# Designing a minibinder against YebC

The target is the putative transcriptional regulatory protein YebC from Gammaproteobacteria.

Target sequence: MGTAGSVAYLFTKRGEITFEDVSLEDKIMDVALEAGAEDIEVGEDEILVITTPETFGDVQDALTAAGLKSDNAEVVMSPSTKALISDVDQAKLIVKMIDMFEDLDDVQNVYTNVEFTDEVLAELDA

Starting binder sequence: RSEALDLLARFLLGNGGEFDEESAEEAIEQVEEGVEAAEENPDAPVYFQIKFKDGTSIPLALQFNR

In silico complex, binder last:
Amino acid sequence: MGTAGSVAYLFTKRGEITFEDVSLEDKIMDVALEAGAEDIEVGEDEILVITTPETFGDVQDALTAAGLKSDNAEVVMSPSTKALISDVDQAKLIVKMIDMFEDLDDVQNVYTNVEFTDEVLAELDA
Amino acid sequence: RSEALDLLARFLLGNGGEFDEESAEEAIEQVEEGVEAAEENPDAPVYFQIKFKDGTSIPLALQFNR
């Protein structure tokens, strides 16, 4: 449990269901929470329904039955904490490593807790 | 699966000026053990950690197909 070898404890599996139409907020909240969703995050451009892996299917089915089509629905490994990277050289190495893994035919996803500052993101796009 | 291990090892050793050397060796071992375990349970992610020389540590999880 201590420091030996595994970082699995930094990741939590959760369902994420995304809607780009924020006008549906009230209906999405009512349906999703009744179906067992953990939380609803309302942004300016999207609504995020958060579920456990166990409730993801039930929540997604309930939303579909109510006529609410998600724009994305996925069970992901969500990190419990975020690492904000403001070093461009480190960011470039991290992105390169992730790209190399994602290019492999047998790798489906790469998960990490890294977030980049806006300045770093601008440099990566340059 | 062994391609991911080979890539990680080449990447970390080829960029050894940026990564902490001891933690790079540990990450390679973590992935080697995880790839072996994924042969029995392909749905289990392979977890590892990379560490930069300045102390910045990044956890990663690889999800393989199947």

All structures and binding changes here come from a computational model that predicts and judges interfaces, not from measurements.

1. Suppose the binder takes Leu8Lys + Gln49Lys + Gln63Leu: would that be an upgrade for binding? No, a downgrade is predicted, so the starting design stays. Originally, binder Leu8 in the first helix rests on target Phe101, Gln49 meets target Val7, and Gln63 pairs its backbone with target Gln108 and Asn109. The variant cannot be placed reliably, but a charged lysine against Phe101 is a plausible liability.

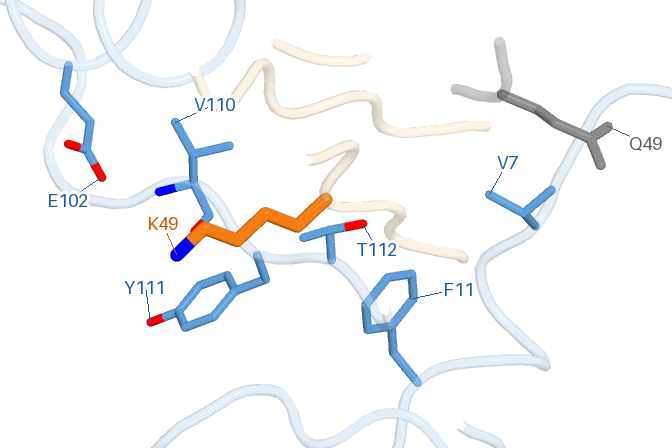
Gln49Lys is overlaid on the earlier pose near target Val7 and Phe11, with the old side chain gray, the new one orange and target residues blue. Here and below, any dashes link polar atoms that lie close in one sampled model; the text follows the consensus of the predictions, so the two can differ.

2. What is the expected outcome of Phe11Leu + Gln49Ile + Leu60Tyr + Phe64Asn? Binding is likely much impaired, and the design is dropped. Binder Phe11 spans target Leu93, Lys96, Met97 and Met100, while binder Leu60 touches target Met97 and Thr112. The new contacts are uncertain; leucine may cover less of the first patch, and tyrosine may bury a hydroxyl in the second.

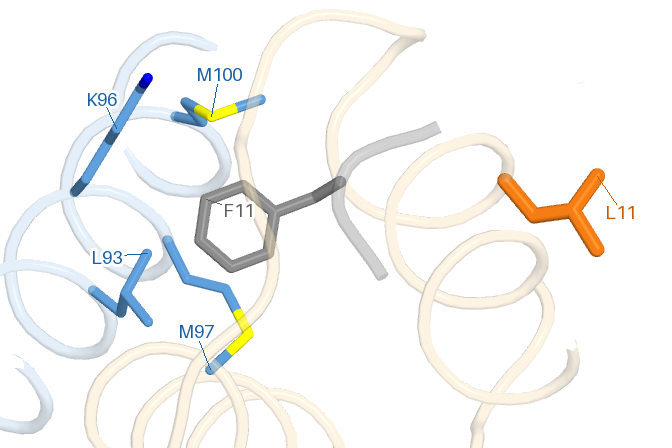
Phe11Leu is overlaid on the earlier pose beside target Leu93, Lys96, Met97 and Met100.

3. Is Ala4Ile + Ser57Pro + Pro59Asp neutral for binding? No, it is predicted to be beneficial, and all three replacements are kept. Binder Ile4 reaches beyond target Phe101 to Leu104 and Val107, and Pro57 grazes target Ala83. Binder Asp59 adds backbone and side-chain hydrogen bonds to target Asn113. Unlike proline, it has a backbone NH to donate, which may extend the strand pairing between the proteins.

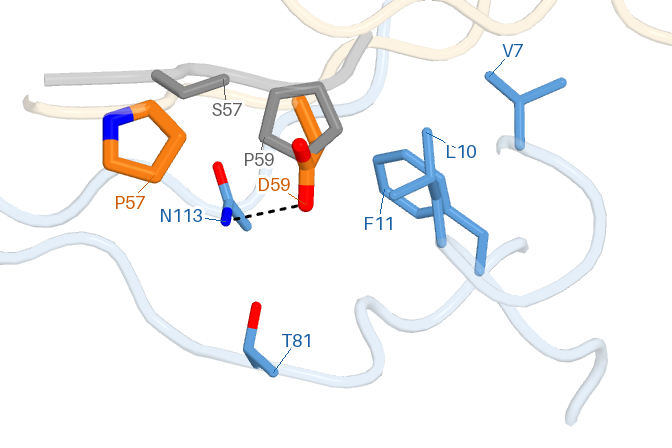
Pro59Asp and Ser57Pro appear with target Leu10, Phe11, Thr81 and Asn113.

4. Does Gln49Tyr + Leu60Tyr + Phe64His make a weaker binder? Yes, far weaker in prediction than the best design so far, which stays. Binder Leu60 lies against target Met97, and Phe64 against target Asp106 and Val107. No dependable pose emerges. Tyr60 again accompanies a large loss, but so does a polar residue at position 64, so the blame cannot be assigned.

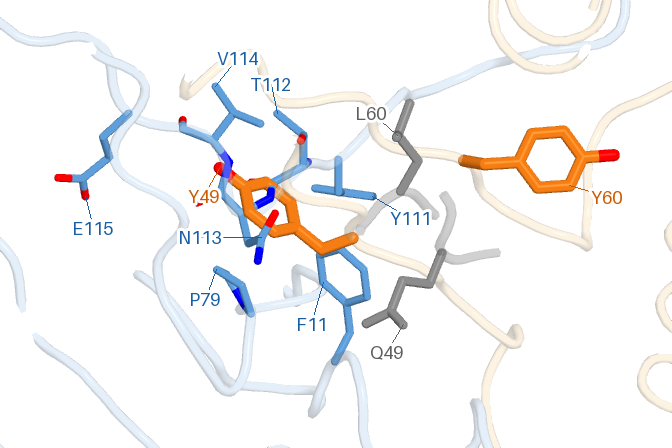
Gln49Tyr and Leu60Tyr are overlaid on the earlier pose near target Phe11, Tyr111 and Thr112.

5. Does Arg1Val + Glu3His + Phe52Leu compromise binding? No, predicted binding is intact, though nothing is adopted. Binder Val1 keeps the hydrogen bond to target Asp106, which needs only its backbone. His3 loses a faint touch on target Leu104, and the smaller Leu52 holds target Gln90 but releases Ile94. New packing elsewhere may compensate.

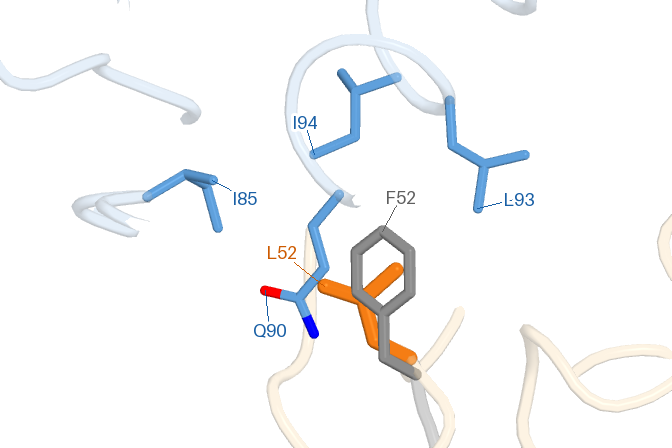
Phe52Leu appears with target Ile85, Gln90, Leu93 and Ile94.

6. Would you expect Tyr47Phe + Asp59Asn + Gln63Glu to push affinity up or down? Neither direction, the model suggests, so the design is set aside. Binder Phe47 retains target Val7, Phe11 and Met77 and adds Ala8, suggesting the hydroxyl is dispensable. Asn59 preserves the backbone pairing but loses the side-chain bond to target Asn113, while Glu63 gains a salt bridge to target Lys13.

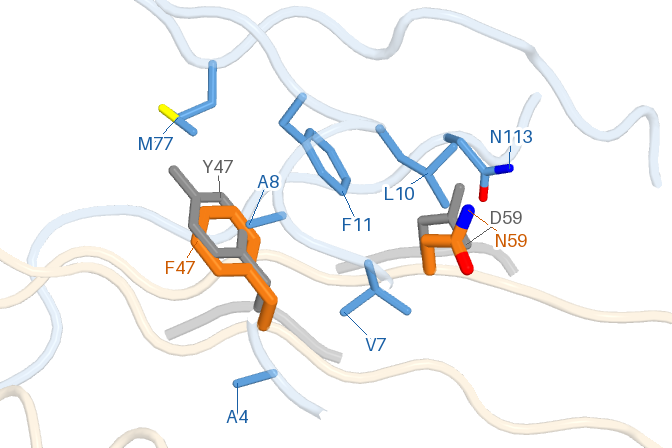
Asp59Asn and Tyr47Phe appear with target Val7, Phe11, Met77 and Asn113.

7. Would swapping in Ile58Met + Leu60Met + Gln63Phe be an upgrade? No, it is a large predicted downgrade and is discarded. All three sit on the binder's pairing strand, where Ile58 contacts target Ile94 and Val114, Leu60 contacts target Met97, and Gln63 hydrogen-bonds to target Asn109 and Tyr111. The new arrangement is unresolved, but phenylalanine cannot make those side-chain bonds, and flexible methionines may fit less snugly.

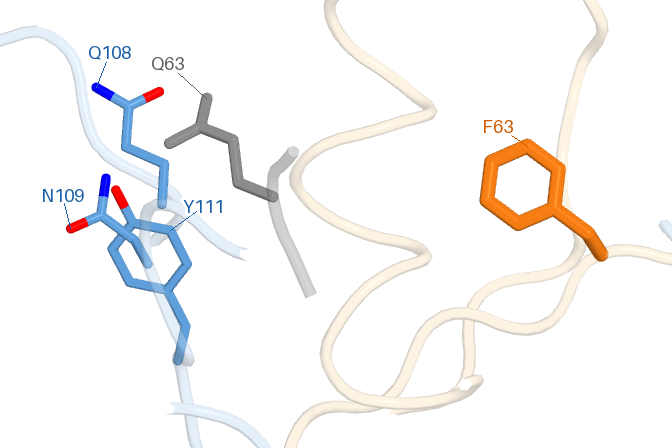
Gln63Phe is overlaid on the earlier pose beside target Gln108, Asn109 and Tyr111.

8. How should Leu7Met + Gln30Ile + Asp59Phe compare with the best design so far? Expected binding is comparable, and the replacements are not kept. Binder Met7 loses target Leu104 and only brushes Met100, while Ile30 leaves target Val7. Phe59 picks up that valine and keeps its backbone bonds to target Asn113, so this position seems to tolerate bulk.

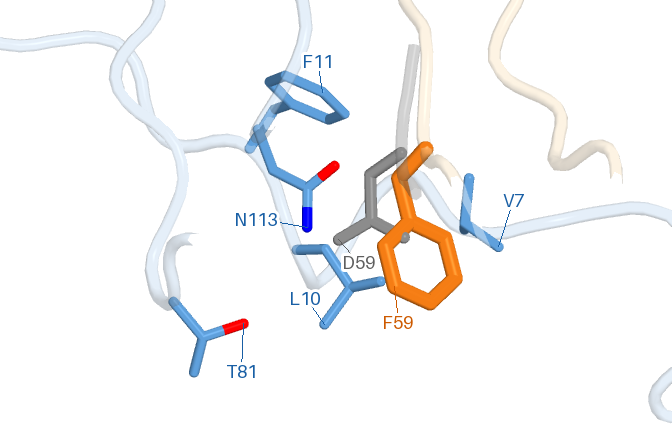
Asp59Phe appears with target Val7, Leu10, Phe11 and Asn113.

9. Is Tyr47Phe + Gln49Lys + Leu60His a neutral change? Yes, it is computed to be neutral and is not carried forward. Binder Phe47 again adds target Ala8, and Lys49 settles against target Leu10. His60 reaches past target Met97 to Ile98 and hydrogen-bonds to Thr112, suggesting room for a ring whose polar atoms find a partner.

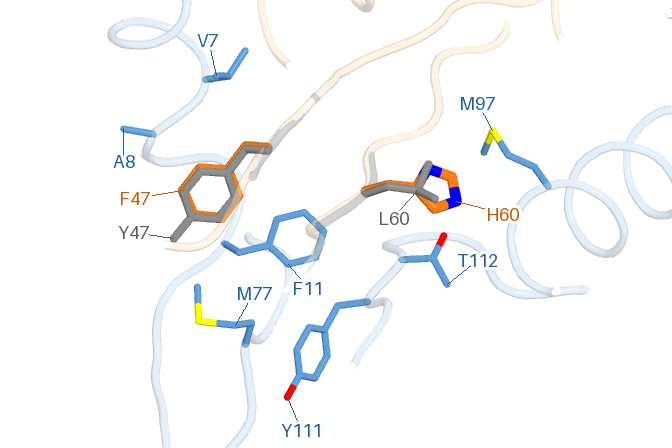
Leu60His and Tyr47Phe appear with target Phe11, Met77, Met97 and Thr112.

10. Does Leu7Ala + Leu60Phe + Phe64Leu weaken the binder? No, it is predicted to bind more strongly and becomes the best design so far. Where binder Leu60 touches only target Met97, Phe60 also meets Ile98, Val110 and Thr112. Ala7 still contacts target Met100 and Leu104, whereas Leu64 loosens from target Asp106 and Val107. Filling the largely hydrophobic pocket around position 60 probably helps, though that replacement is not tested alone.

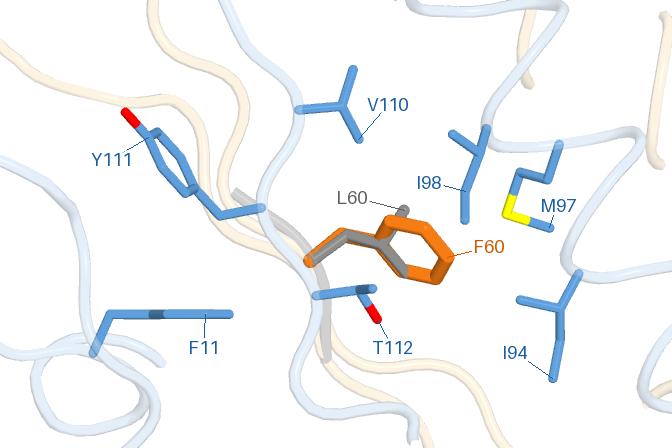
Leu60Phe appears with target Met97, Ile98, Val110 and Thr112.

11. Is binding compromised by Glu3Pro + Ile4Ala + Asp54Ser + Asp59Leu? No, modelled binding holds, without displacing the best design so far. Binder Ala4 only skims target Leu104 and Val107, and Ser54 loses the hydrogen bond to target Gln90. Possibly offsetting this, Pro3 removes a negative charge near target Asp105 and Asp106, and Leu59 adds contact with target Val7.

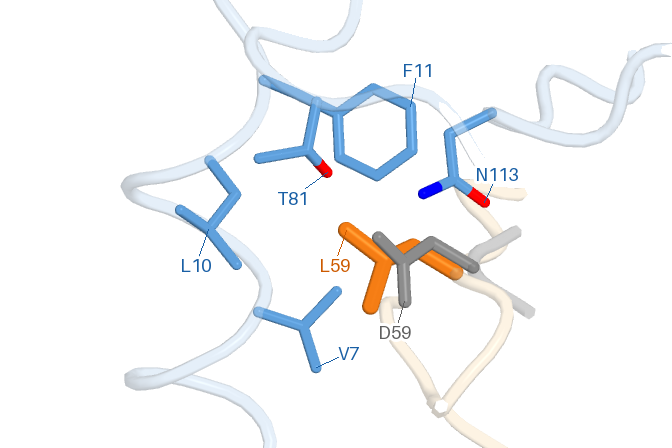
Asp59Leu appears with target Val7, Leu10, Phe11 and Asn113.

12. Which way does Asn15Phe + Asp54Gln + Asn65Gln move affinity? Neither way, according to the prediction, so none is kept. Binder Phe15 extends from target Leu93 to Lys96, while Gln54 lets go of target Gln90. Gln65 loses a hydrogen bond to the backbone of target Asp105 but stays paired with Asp106. The added packing may balance the lost bonds.

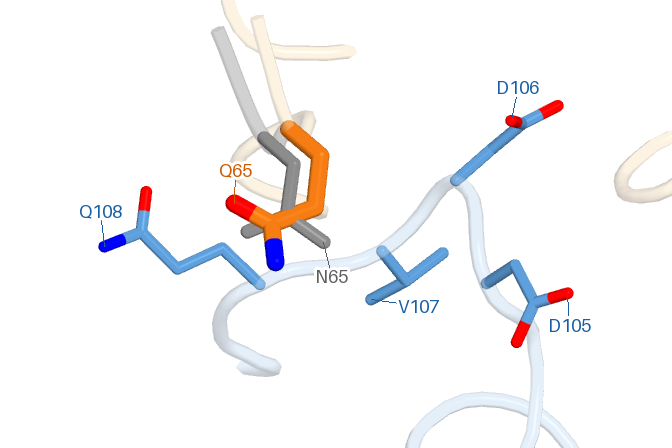
Asn65Gln appears with target Asp105, Asp106, Val107 and Gln108.

13. Suppose Ile58Met + Phe60Gln + Leu64His goes in: is that an upgrade? No, the model gives a steep downgrade, and the design is dropped. Binder Ile58 and Phe60 cover target Ile94, Met97, Ile98, Val110 and Val114, while Leu64 makes only light contact. The variant has no trustworthy pose, but polar glutamine seems a poor substitute for a ring on this oily surface.

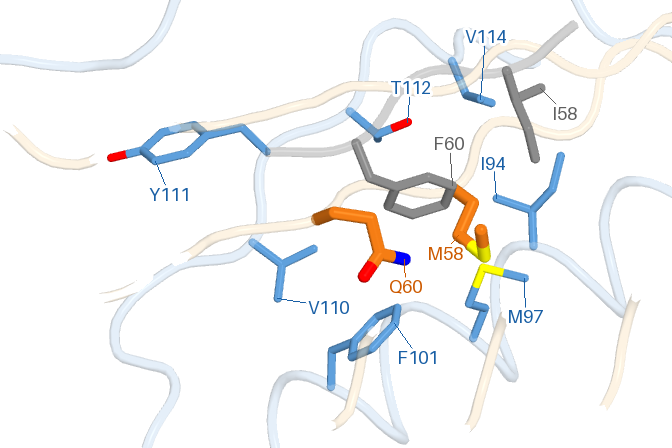
Phe60Gln and Ile58Met are overlaid on the earlier pose near target Ile94, Met97 and Val110.

14. What should Thr56Ile + Asp59Glu + Phe60Met do to binding? It is expected to impair it, so the best design so far stands. Binder Ile56 remains marginal, and the longer Glu59 loses the side-chain bond to target Asn113. Met60 trades target Val110 and Thr112 for Phe101. Since other designs tolerate losing that bond, the missing ring is the likelier cause.

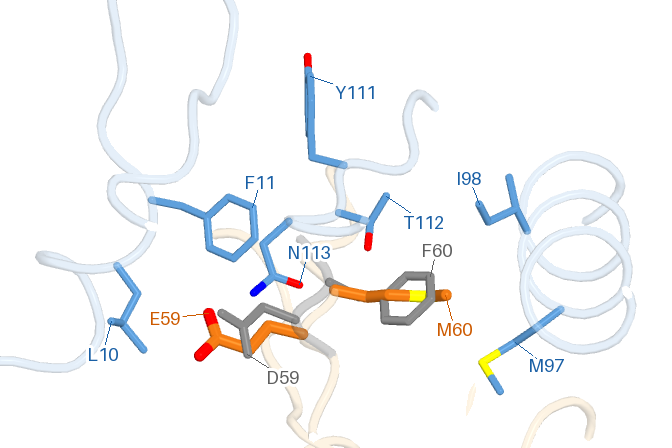
Asp59Glu and Phe60Met appear with target Met97, Ile98, Thr112 and Asn113.

15. Is Glu3Pro + Pro45Ile + Tyr47Leu + Gln63Glu neutral as far as binding goes? No, a benefit is predicted, and all four are carried forward. Binder Ile45 keeps contact with target Met77, which Leu47 releases and Ala61 gains. Glu63 retains the hydrogen bonds to target Asn109 and Tyr111. Pro3 may ease repulsion from target Asp105 and Asp106, but it also occurs in a neutral design, and the contacts do not clearly explain the gain.

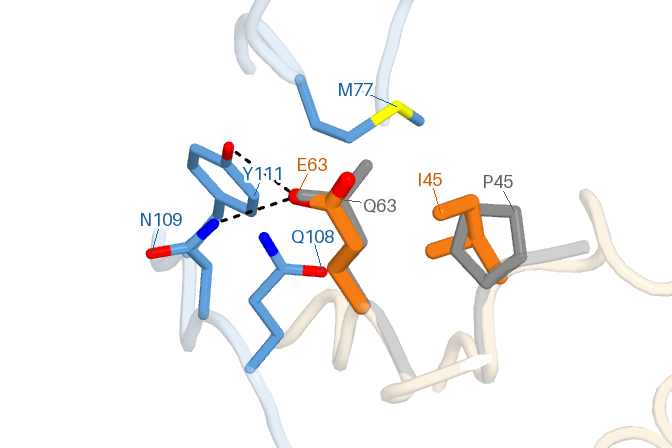
Gln63Glu and Pro45Ile appear with target Met77, Gln108, Asn109 and Tyr111.

16. Does Glu21Ala + Phe52Leu + Ile58Leu give a weaker binder? No, computed binding is about unchanged, and the design is not adopted. Binder position 21 has no lasting target contact either way, and Leu58 covers target Ile94 and Val114 as isoleucine does. Leu52 gives up target Leu93 and Ile94, again suggesting that this ring is not essential.

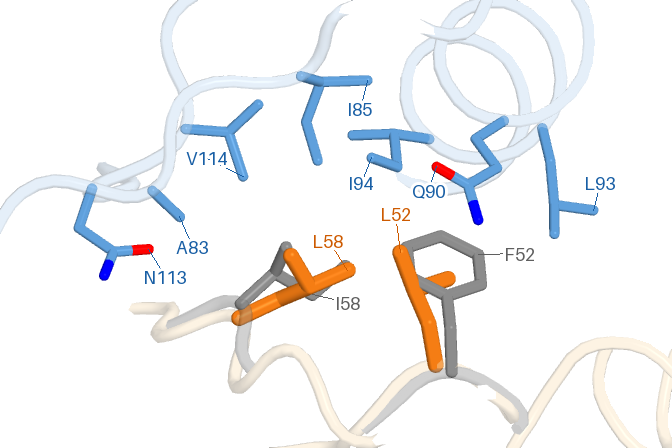
Ile58Leu and Phe52Leu appear with target Gln90, Leu93, Ile94 and Val114.

17. Would Phe52Leu + Thr56Val + Asp59Pro + Ala61Leu compromise binding? Yes, severely in the model, so it is discarded. Binder Leu52 loses target Leu93, and Val56 makes no steady contact. Pro59 forfeits the hydrogen bonds to target Asn113, shortening the strand pairing. Leu61 meets the same target Phe11, Met77 and Tyr111 as alanine, so its extra bulk may simply crowd them.

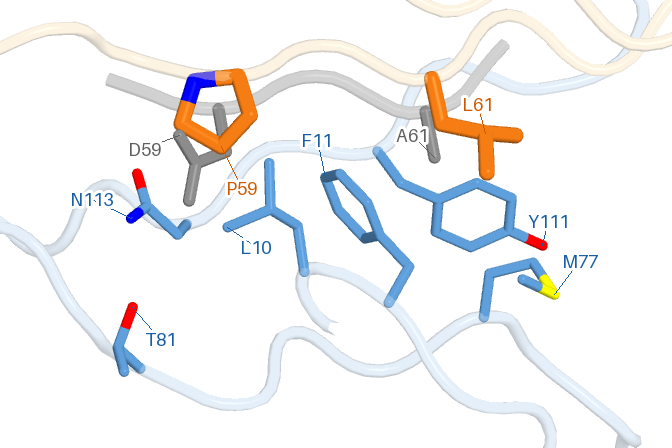
Asp59Pro and Ala61Leu appear with target Phe11, Met77, Tyr111 and Asn113.

18. Does Leu8Gln + Thr56Phe + Ala61Leu send affinity up or down? Far down, by prediction, and it is not kept. Binder Gln8 loses target Phe101, and Phe56 loses light contact with target Ile85 and Gln90. Leu61 keeps its neighbors, but the binder shifts, and its first helix sheds contacts with target Met100, Leu104 and Val107. Polarity at position 8, crowding at 61, or both could be responsible.

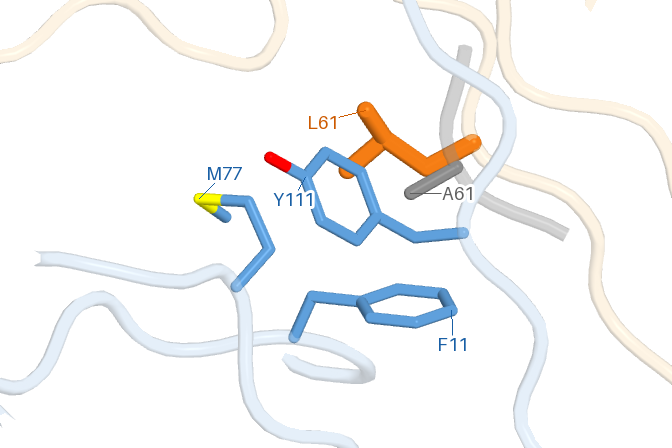
Ala61Leu appears with target Phe11, Met77 and Tyr111.

The best overall is design 15, predicted to bind far better than the start. It carries Glu3Pro + Ala4Ile + Leu7Ala + Pro45Ile + Tyr47Leu + Ser57Pro + Pro59Asp + Leu60Phe + Gln63Glu + Phe64Leu.

Final binder sequence: RSPILDALARFLLGNGGEFDEESAEEAIEQVEEGVEAAEENPDAIVLFQIKFKDGTPIDFALELNR

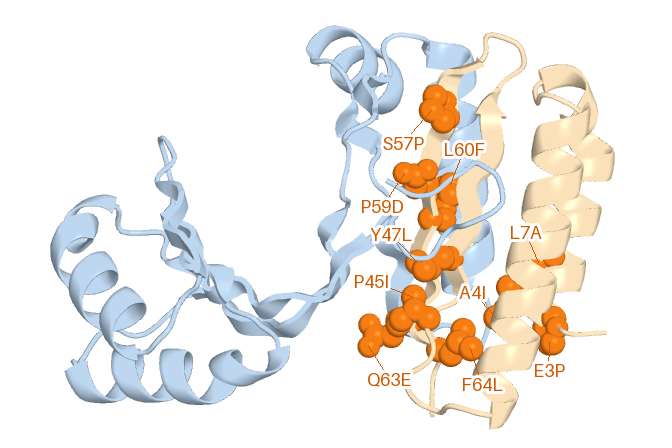
The final complex shows the target in pale blue and the binder in pale orange, with side chains that differ from the start as orange spheres.

The predictions favor a binder that pairs its backbone, through positions 59, 61, 63 and 65, with the target stretch from Asp106 to Asn113. Along this binder strand, they favor isoleucine or leucine at 58, a backbone NH at 59, phenylalanine at 60, small alanine at 61, and hydrogen-bonding glutamate or glutamine at 63. They also favor a nonpolar helix face, here binder Ile4, Ala7, Leu8 and Phe11, over the target surface from Leu93 to Val107, and a hydrophobic residue at binder position 47 against target Val7 and Phe11.

The binder choices to avoid appear to be proline at 59, tyrosine, glutamine or methionine at 60, leucine at 61, hydrophobic residues at 63, and polar ones at 8 or 64. Each comes bundled with other replacements, so these preferences remain inferences.